User: The target is nucleoid-associated protein DEG43_13155, from Actinomycetota.

Target sequence: MNLGSILGAAQDMQAKVVESQQRLAAATVQGQSGGGAVQIDVNGGFQFQRVKIDPSVIDANDPEMLEDLILAALHDCSAQVEAAQSRENPVGGLDLGGLGGLGGLFGG

Starting nanobody, numbered sequentially: QVQLVESGGGSVQAGGSLRLSCAASGNISSFGVVGWFRQAPGKEREGVAALLVKLRAPYYADSVKGRFTVSLDNAKNTVYLQMNSLKPEDTALYYCAAAAKYRLRRLFTPEFYQYWGQGTQVTVSA

Computed backbone of the complex, before any changes:
């Protein structure tokens, strides 16, 4: 087995991982709850970009309503990011070189 | 005093459809949430669908997602449950319930709901 061929294959794989990370960072997805009353934009690397809250769910006398809506929207963000990561590289859910969110997949 | 009256139950063959209605005596837009629950003989009452009334945001139990649709007709003061692709497992007494406020984590928790209808029977034969 040729060491040069093994090294070349490893370099090619690393280049593919970097390209995947760049595409994921450029891809925005949206989590939501309450039929869109809370919307959170996040990219494929788990970088949160925007929060929009419908004023009708802002009630100082009932903050738990908004807290539940925000938490649900964050959970939906996680689902959307995971789907985006799977579409980009279905096999690359393994730790192959630094995809955003890999700690959540392999280490909690 | 708020009263909820369900209607539209009946018997249907598997694969069939029914539409349940929940008519409110008061202003249904004053509620935070209207939920549909069901109880089969010998089983606990379980959540089926819920509608966040002002947001018109529907939520469904996994067992009915894609088959059931909840909606609101404000003019008729009525919430509907359209049930498609019915299965024998859907056989139950169906209840409409309402609460003044909602919590997303408690949409399918019967104890959270303040007002209840008396139920309408749905029977799905094989």
């Amino acid at each position: 087995m040729n060491l040069g061929s093994i090294l070349g294959a490893a370099q090619d794989m690393q280049a593919k991982v970097v390209e995947s990370q760049q595409r994921l960072a450029a891809a925005t997805v949206q989590g939501q709850s309450g039929g869109g009353a809370v919307q959170i934009d996040v990219n494929g690397g788990f970088q949160f970009q925007r929060v929009k809250i419908d004023p009708s769910v802002i009630d100082a006398n009932d903050p738990e309503m908004l807290e539940d809506l925000i938490l649900a929207a964050l959970h939906d963000c996680s689902a959307q990011v995971e789907a985006a990561q799977s579409r980009e590289n279905p096999v690359g859910g393994l730790d192959l070189g630094g995809l955003g969110g890999l700690g959540g997949l392999f280490g909690g | 005093q708020v009263q909820l009256v369900e209607s539209g139950g009946g018997s249907v063959q598997a694969g069939g459809s029914l539409r349940l209605s929940c008519a409110a005596s008061g202003n249904i837009s004053s509620f935070g949430v209207v939920g549909w629950f069901r109880q089969a003989p010998g089983k606990e009452r379980e959540g089926v669908a819920a509608l966040l009334v002002k947001l018109r945001a529907p939520y469904y139990a996994d067992s009915v997602k894609g088959r059931f649709t909840v909606s609101l007709d404000n003019a008729k003061n009525t919430v509907y449950l359209q049930m498609n692709s019915l299965k024998p497992e859907d056989t139950a007494l169906y209840y409409c319930a309402a609460a003044a406020k909602y919590r997303l984590r408690r949409l399918f928790t019967p104890e959270f709901y303040q007002y209840w209808g008396q139920g309408t029977q749905v029977t799905v034969s094989a």

Expert: All the structures and binding effects discussed here come from computation, and none has been measured.

User: The first step combines Tyr59Arg and Tyr102Gln in the binder. Tyr59, in CDR2, hydrogen bonds to the backbone of target Gly34, and Tyr102, in CDR3, rests on target Met65. What happens?

Expert: Predicted affinity falls sharply, and the variant has no reliable placement on the target. Arginine may not reproduce the hydrogen bond, and polar glutamine may suit methionine poorly, but the two effects can't be separated. The starting design remains the running best.

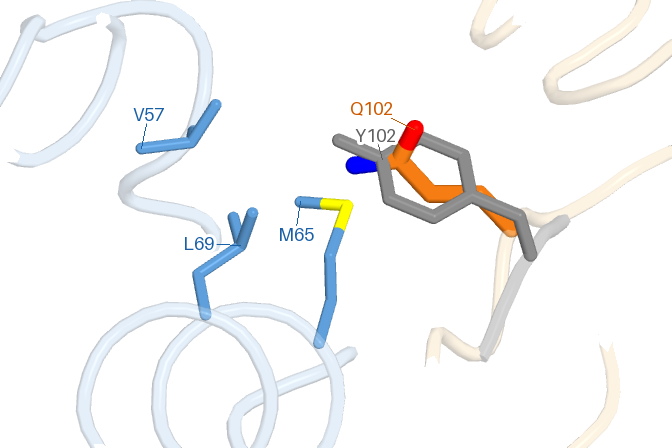
Tyr102Gln is laid onto the earlier pose near target Val57, Met65 and Leu69, with the old side chain gray, the new one orange and the target blue. Dashes in these pictures mark polar contacts in a single prediction; the description keeps to bonds found in a majority of the models.

User: What about Leu55Phe with Leu104Phe? In CDR2, Leu55 lies against the target's Gly34, Ala37 and Val57, while CDR3's Leu104 meets Asp68 and Leu69 on a target helix.

Expert: The pair brings a steep fall in predicted affinity and leaves the binding mode uncertain. Both positions stay hydrophobic, so the shape of a rigid ring at either one may be the trouble.

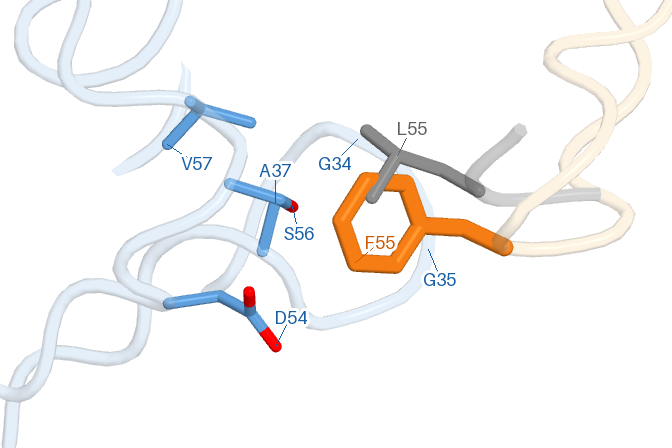
Leu55Phe is shown with target Gly34, Ala37 and Val57.

User: Next come Tyr102Phe and Arg103Asn. Tyr102 touches target Met65, and its CDR3 neighbor Arg103 forms salt bridges with target Asp62 and Glu64.

Expert: Predicted affinity falls, plainly though less steeply. Phe102 keeps Met65 and also reaches Leu69, but short, neutral Asn103 only grazes Glu64 and Asp68. Losing the salt bridges probably outweighs any added hydrophobic contact.

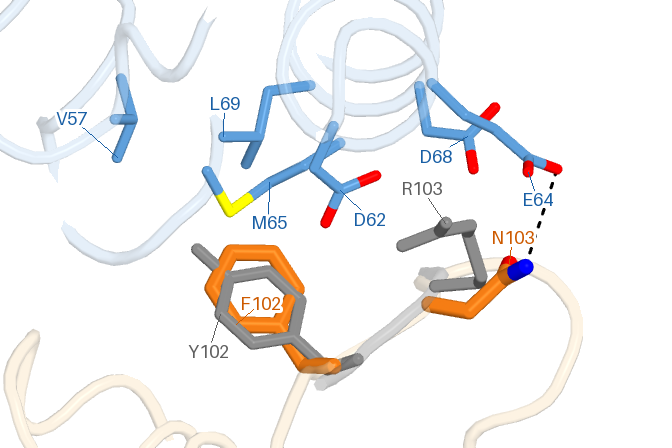
Arg103Asn and Tyr102Phe appear with target Asp62, Glu64, Met65, Asp68 and Leu69.

User: And Tyr102Ile alone, replacing the ring that sits on target Met65?

Expert: Predicted affinity rises clearly, making this the running best. Ile102 touches the same Met65, so the contacts don't explain the gain. A compact aliphatic side chain may simply fit the methionine more comfortably.

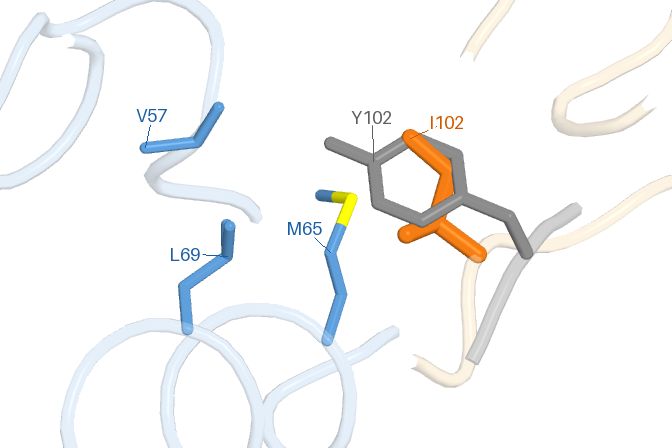
Tyr102Ile is drawn beside target Val57, Met65 and Leu69.

User: With Ile102 in place, what do Leu55Tyr and Leu104Thr do? Leu55 still covers target Gly34, Ala37 and Val57. Leu104 touches target Leu69 and hydrogen bonds to Asp68 through its own backbone.

Expert: There is a large fall in predicted affinity, with no dependable pose. Tyrosine could crowd the patch under position 55, or threonine could be too short to reach Leu69.

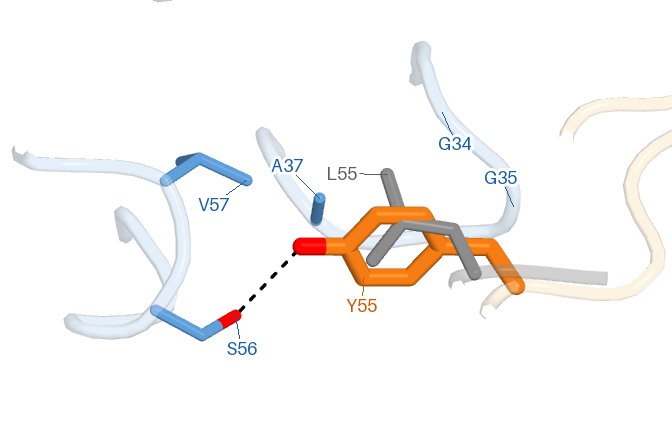
Leu55Tyr is shown near target Gly34, Ala37 and Val57.

User: Suppose Arg103Tyr goes with Leu104Tyr. That replaces the binder's partner for target Asp62 and Glu64, along with the leucine against Leu69.

Expert: Predicted affinity falls a long way, and the complex can't be modelled with confidence. Tyrosine cannot form salt bridges, and adjacent rings may be hard to accommodate against the helix.

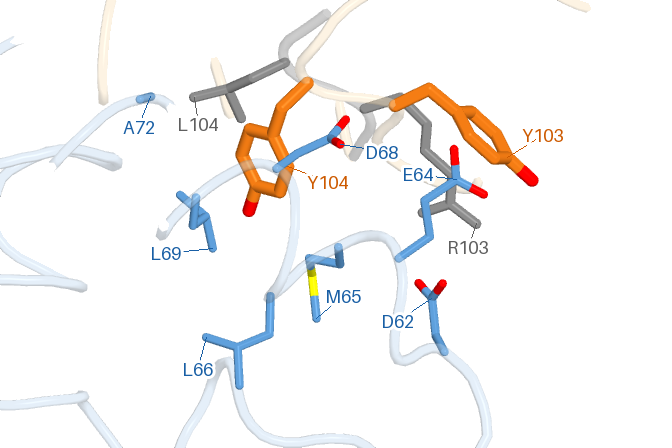
Arg103Tyr and Leu104Tyr are overlaid on the earlier pose near target Asp62, Glu64, Asp68 and Leu69.

User: How about Leu55Gly and Arg103Gln? The leucine contacts target Gly34, Ala37 and Val57, and the arginine pairs with Asp62 and Glu64.

Expert: Here too predicted affinity falls heavily, and no convincing pose emerges. Glycine removes the hydrophobic side chain altogether, while glutamine can hydrogen bond but carries no charge. Either loss might be enough.

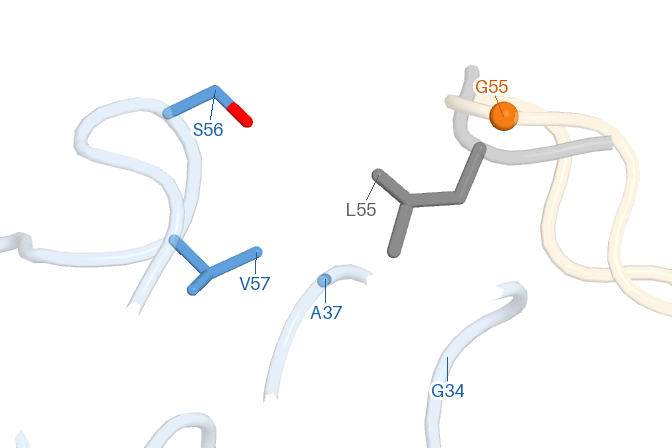
Leu55Gly is set on the earlier pose beside target Gly34, Ala37 and Val57.

User: The next step is Arg103Asn plus Arg105Met. Arg103 bridges to target Asp62 and Glu64. Arg105, also in CDR3, lies against target Asp68, forming a salt bridge and a hydrogen bond from its own backbone.

Expert: A sharp fall in predicted affinity follows, and the binder's position becomes unclear. Removing both positive charges probably costs too much on this acidic surface, though it doesn't show that each arginine is needed.

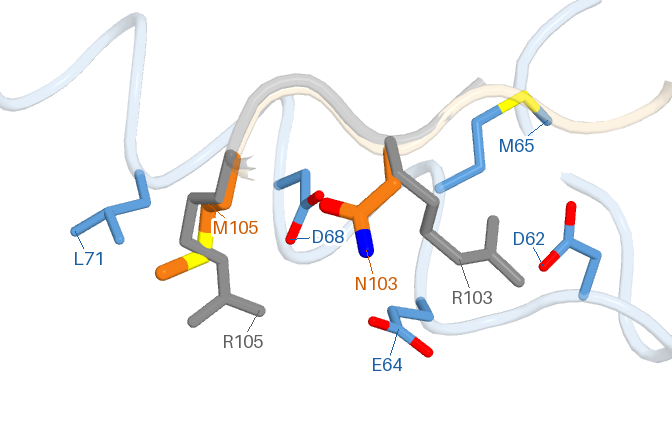
Arg105Met and Arg103Asn are laid onto the earlier pose with target Asp62, Glu64, Asp68 and Leu71.

User: What of Leu55Ile with Arg103Tyr? Again the old residues meet the target's Gly34, Ala37 and Val57 patch and its Asp62 and Glu64 pair.

Expert: Predicted affinity falls steeply, without a trustworthy pose. Isoleucine branches closer to the backbone than leucine and might fit differently, but the missing charge at 103 could account for the result alone.

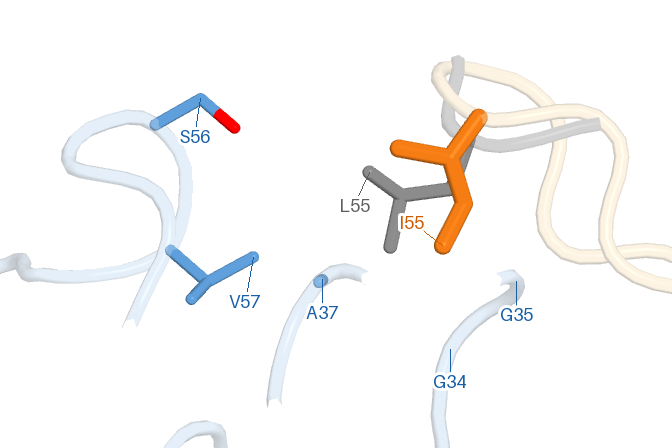
Leu55Ile is superimposed on the earlier pose near target Gly34, Ala37 and Val57.

User: Now two CDR2 substitutions, Leu55Lys and Tyr59Phe. Leu55 sits on target Gly34, Ala37 and Val57, and Tyr59 hydrogen bonds to the Gly34 backbone.

Expert: Together they make predicted affinity fall sharply, and the docking is unresolved. Lysine brings charge to a largely nonpolar patch, and phenylalanine lacks the hydroxyl for that hydrogen bond. Both are plausible causes.

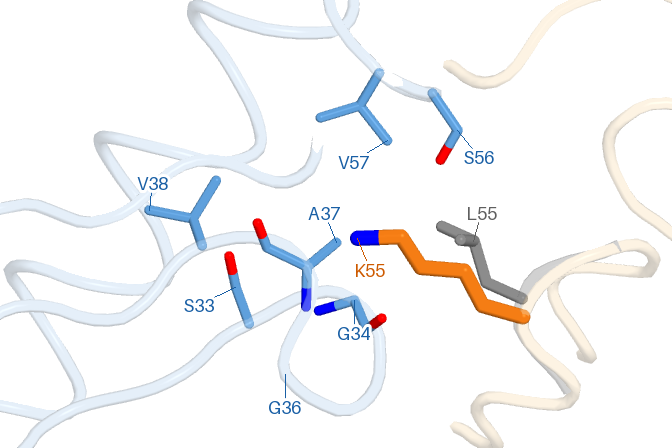
Leu55Lys is placed on the earlier pose among target Gly34, Ala37, Val38 and Val57.

User: And Arg103Ile with Leu104Ile? Arg103 holds the salt bridges to target Asp62 and Glu64, while Leu104 contacts Leu69 and makes its backbone bond to Asp68.

Expert: The fall in predicted affinity is large, with no settled binding mode. Isoleucine offers the acids nothing to pair with, and adjacent beta-branched residues may also strain the loop.

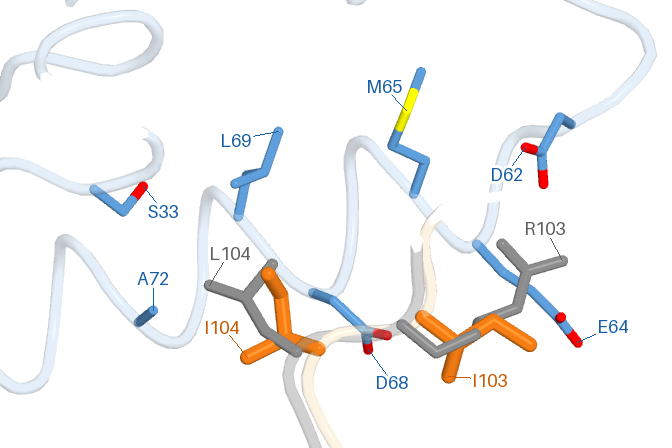
Leu104Ile and Arg103Ile are shown with target Asp62, Glu64, Asp68 and Leu69.

User: Next are Leu104Glu and Phe108Tyr. Leu104 has those contacts with target Leu69 and Asp68, and Phe108, further along CDR3, makes no consistent contact with the target.

Expert: Predicted affinity rises plainly, and both substitutions join Ile102 in the running best. Glu104 keeps Leu69 and the backbone bond to Asp68, reaches Ser33 and Ala72, and hydrogen bonds to the backbone of target Gly34. Tyr108 still makes no lasting contact. Elsewhere, binder Leu52 replaces Ala57 against Gly34, Lys101 gains contact with Asp62, and Arg103 with Asp68.

Glutamate's carbon stem can lie along nonpolar residues while its tip accepts a hydrogen bond, which may explain why it suits an otherwise acidic target. An indirect contribution from Tyr108 can't be excluded.

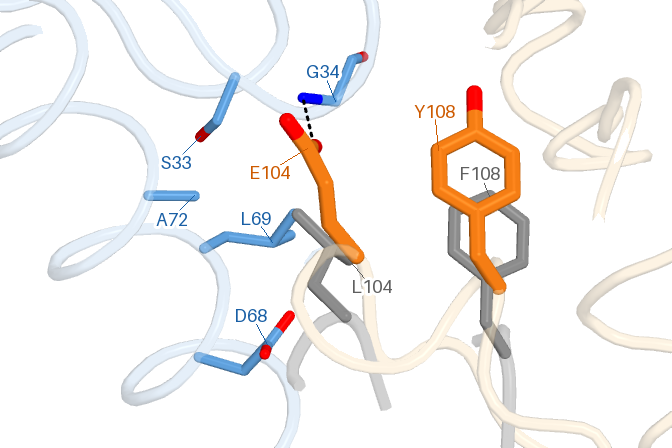
Leu104Glu and Phe108Tyr are shown with target Ser33, Gly34, Asp68, Leu69 and Ala72.

User: From there, what about Arg103Lys and Arg105Lys? Arg103 pairs with target Asp62 and Glu64 and touches Asp68. Arg105 has its salt bridge and backbone bond to Asp68, and now lies along Leu71 and Ala72.

Expert: Although the charges are retained, predicted affinity falls sharply and no reliable pose is found. Arginine's broad, flat tip may span the acids in a way lysine's cannot, but which position matters is unresolved.

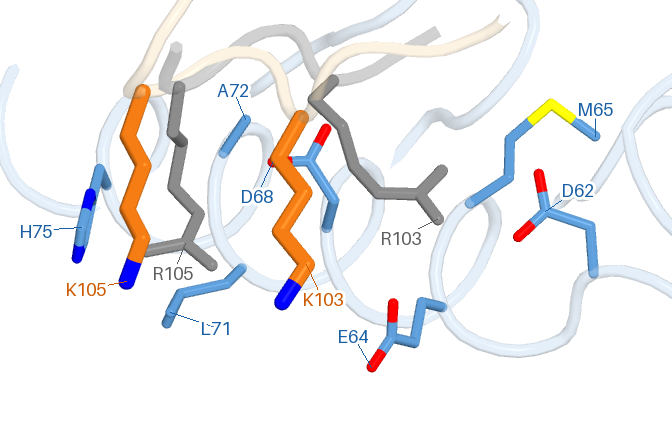
Arg103Lys and Arg105Lys are overlaid on the earlier pose near target Asp62, Glu64, Asp68 and Leu71.

User: Then Ile102Leu with Arg105Leu? Ile102 touches target Met65, and Arg105 bonds to Asp68 while resting along Leu71 and Ala72.

Expert: This pair gives a clear rise in predicted affinity and is carried into the running best. Leu102 reaches Leu69 as well as Met65. Leu105 gives up the salt bridge but keeps the backbone bond to Asp68, and fits against Asp68, Leu71, Ala72 and His75. Binder Lys101 largely loses its contact with Asp62. Better nonpolar coverage of the helix is the likely reason, though neither leucine can take sole credit.

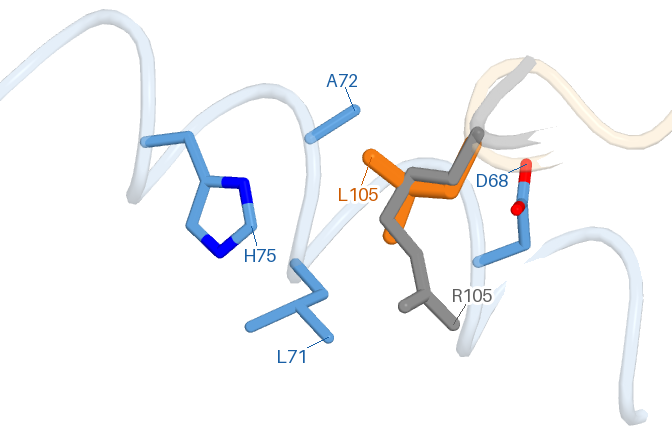
Arg105Leu is drawn against target Asp68, Leu71, Ala72 and His75.

User: What do Lys101Asn and Leu105Met do? CDR3's Lys101 only brushes target Asp62, while Leu105 covers Asp68, Leu71, Ala72 and His75.

Expert: Predicted affinity falls far, and the pose is no longer dependable. Flexible methionine may sit less well on the helix, or Lys101's charge may help even with little direct contact.

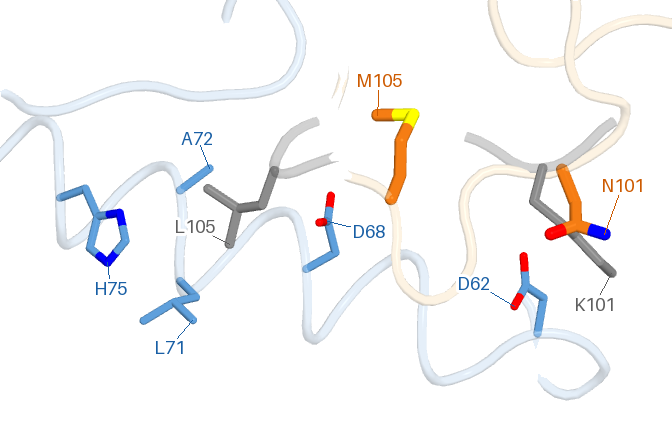
Leu105Met and Lys101Asn are laid onto the earlier pose near target Asp62, Asp68, Leu71 and His75.

User: How does Arg106Asp fare alone? This CDR3 arginine makes only glancing contact with target Asp68.

Expert: With this single substitution, predicted affinity falls steeply and the binder has no clear placement. So little direct contact doesn't explain that. Reversing the charge may repel the acidic target or alter the shape of CDR3.

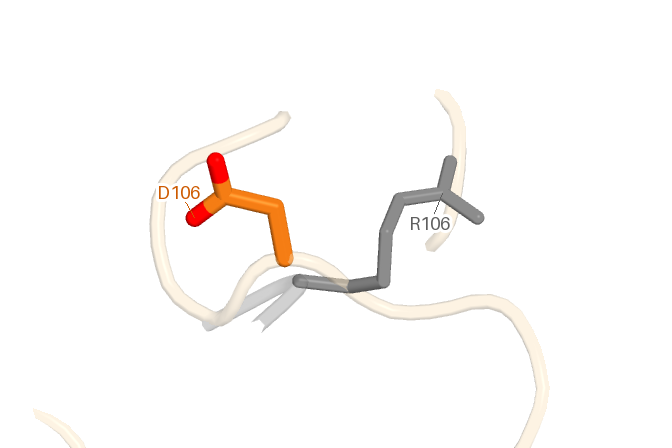
Arg106Asp is set on the earlier pose, with no target residue close enough to be drawn.

User: Consider Ala57Leu with Arg103Asn. The binder's Ala57, in CDR2, just skims target Gly34 and Gly35. Arg103 bridges to Asp62 and Glu64 and touches Asp68.

Expert: Predicted affinity falls sharply. Leu57 settles against both glycines, but Asn103 only grazes Asp68. Binder Lys54 and Lys101 pick up salt bridges to Asp62 and Glu64 respectively, evidently without making up the loss. Meanwhile Leu52 leaves Gly34, Leu55 leaves Ala37, and Tyr59 loses its bond to Gly34, so the larger residue at 57 may also be displacing CDR2.

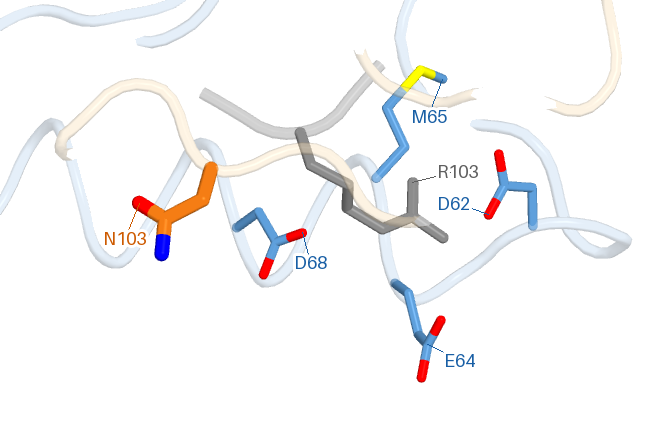
Arg103Asn is shown with target Asp62, Glu64, Met65 and Asp68.

User: And Leu105Thr, where the leucine has its backbone bond to target Asp68 and also meets Leu71, Ala72 and His75?

Expert: Predicted affinity stays about level, so the running best keeps Leu105. Thr105 retains the backbone bond and the contacts with Asp68, Leu71 and Ala72, and adds a side-chain hydrogen bond to Asp68. It no longer reaches His75, and binder Leu55 loses Ala37. The new bond may roughly offset the lost packing.

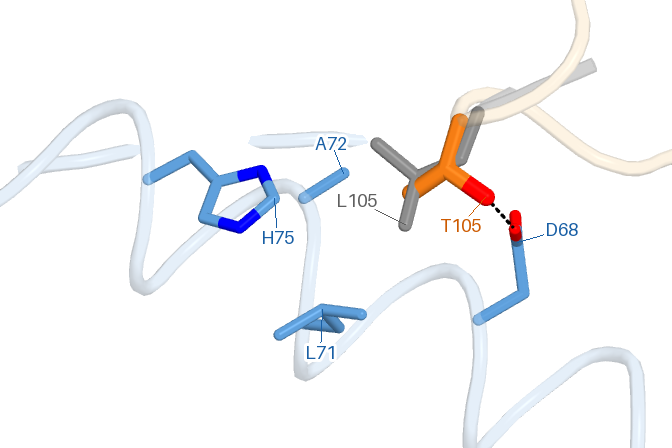
Leu105Thr appears beside target Asp68, Leu71, Ala72 and His75.

User: Which design comes out best overall, and what does this target want from a binder?

Expert: The best carries Tyr102Leu, Leu104Glu, Arg105Leu and Phe108Tyr. Its predicted affinity is far above that of the start, and its interface is modelled with confidence.

Final sequence: QVQLVESGGGSVQAGGSLRLSCAASGNISSFGVVGWFRQAPGKEREGVAALLVKLRAPYYADSVKGRFTVSLDNAKNTVYLQMNSLKPEDTALYYCAAAAKLRELRLYTPEFYQYWGQGTQVTVSA

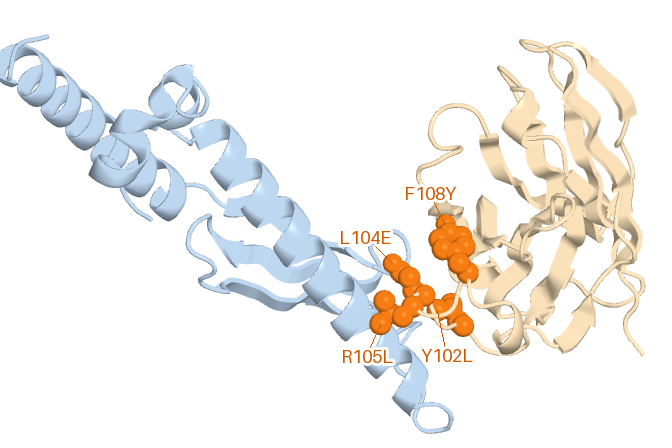
The whole final complex has the target pale blue, the binder pale orange and the side chains that differ from the start as orange spheres.

In CDR3, the predictions favor an aliphatic residue at 102 against target Met65, with leucine also reaching Leu69. They favor arginine at 103 for Asp62 and Glu64, and glutamate at 104 to link the Asp68 helix with the Gly34 backbone. Position 105 can do without a charge: leucine and threonine both sit against Leu71 and Ala72 while keeping the backbone bond to Asp68.

In CDR2, they favor keeping Leu55 on target Gly34, Ala37 and Val57, and Tyr59 for hydrogen bonds to the Gly34 and Gly35 backbone. Binder Leu52 supports this site at Gly34, and Lys54 bonds to the backbone of target Ser56.

The clearest thing to avoid is aspartate at 106, which lowers predicted affinity on its own. Every variant replacing Leu55, Tyr59 or Arg103 also fares worse, as do those with rings at 104 or methionine at 105, but these always come paired with another substitution, so their individual costs remain uncertain.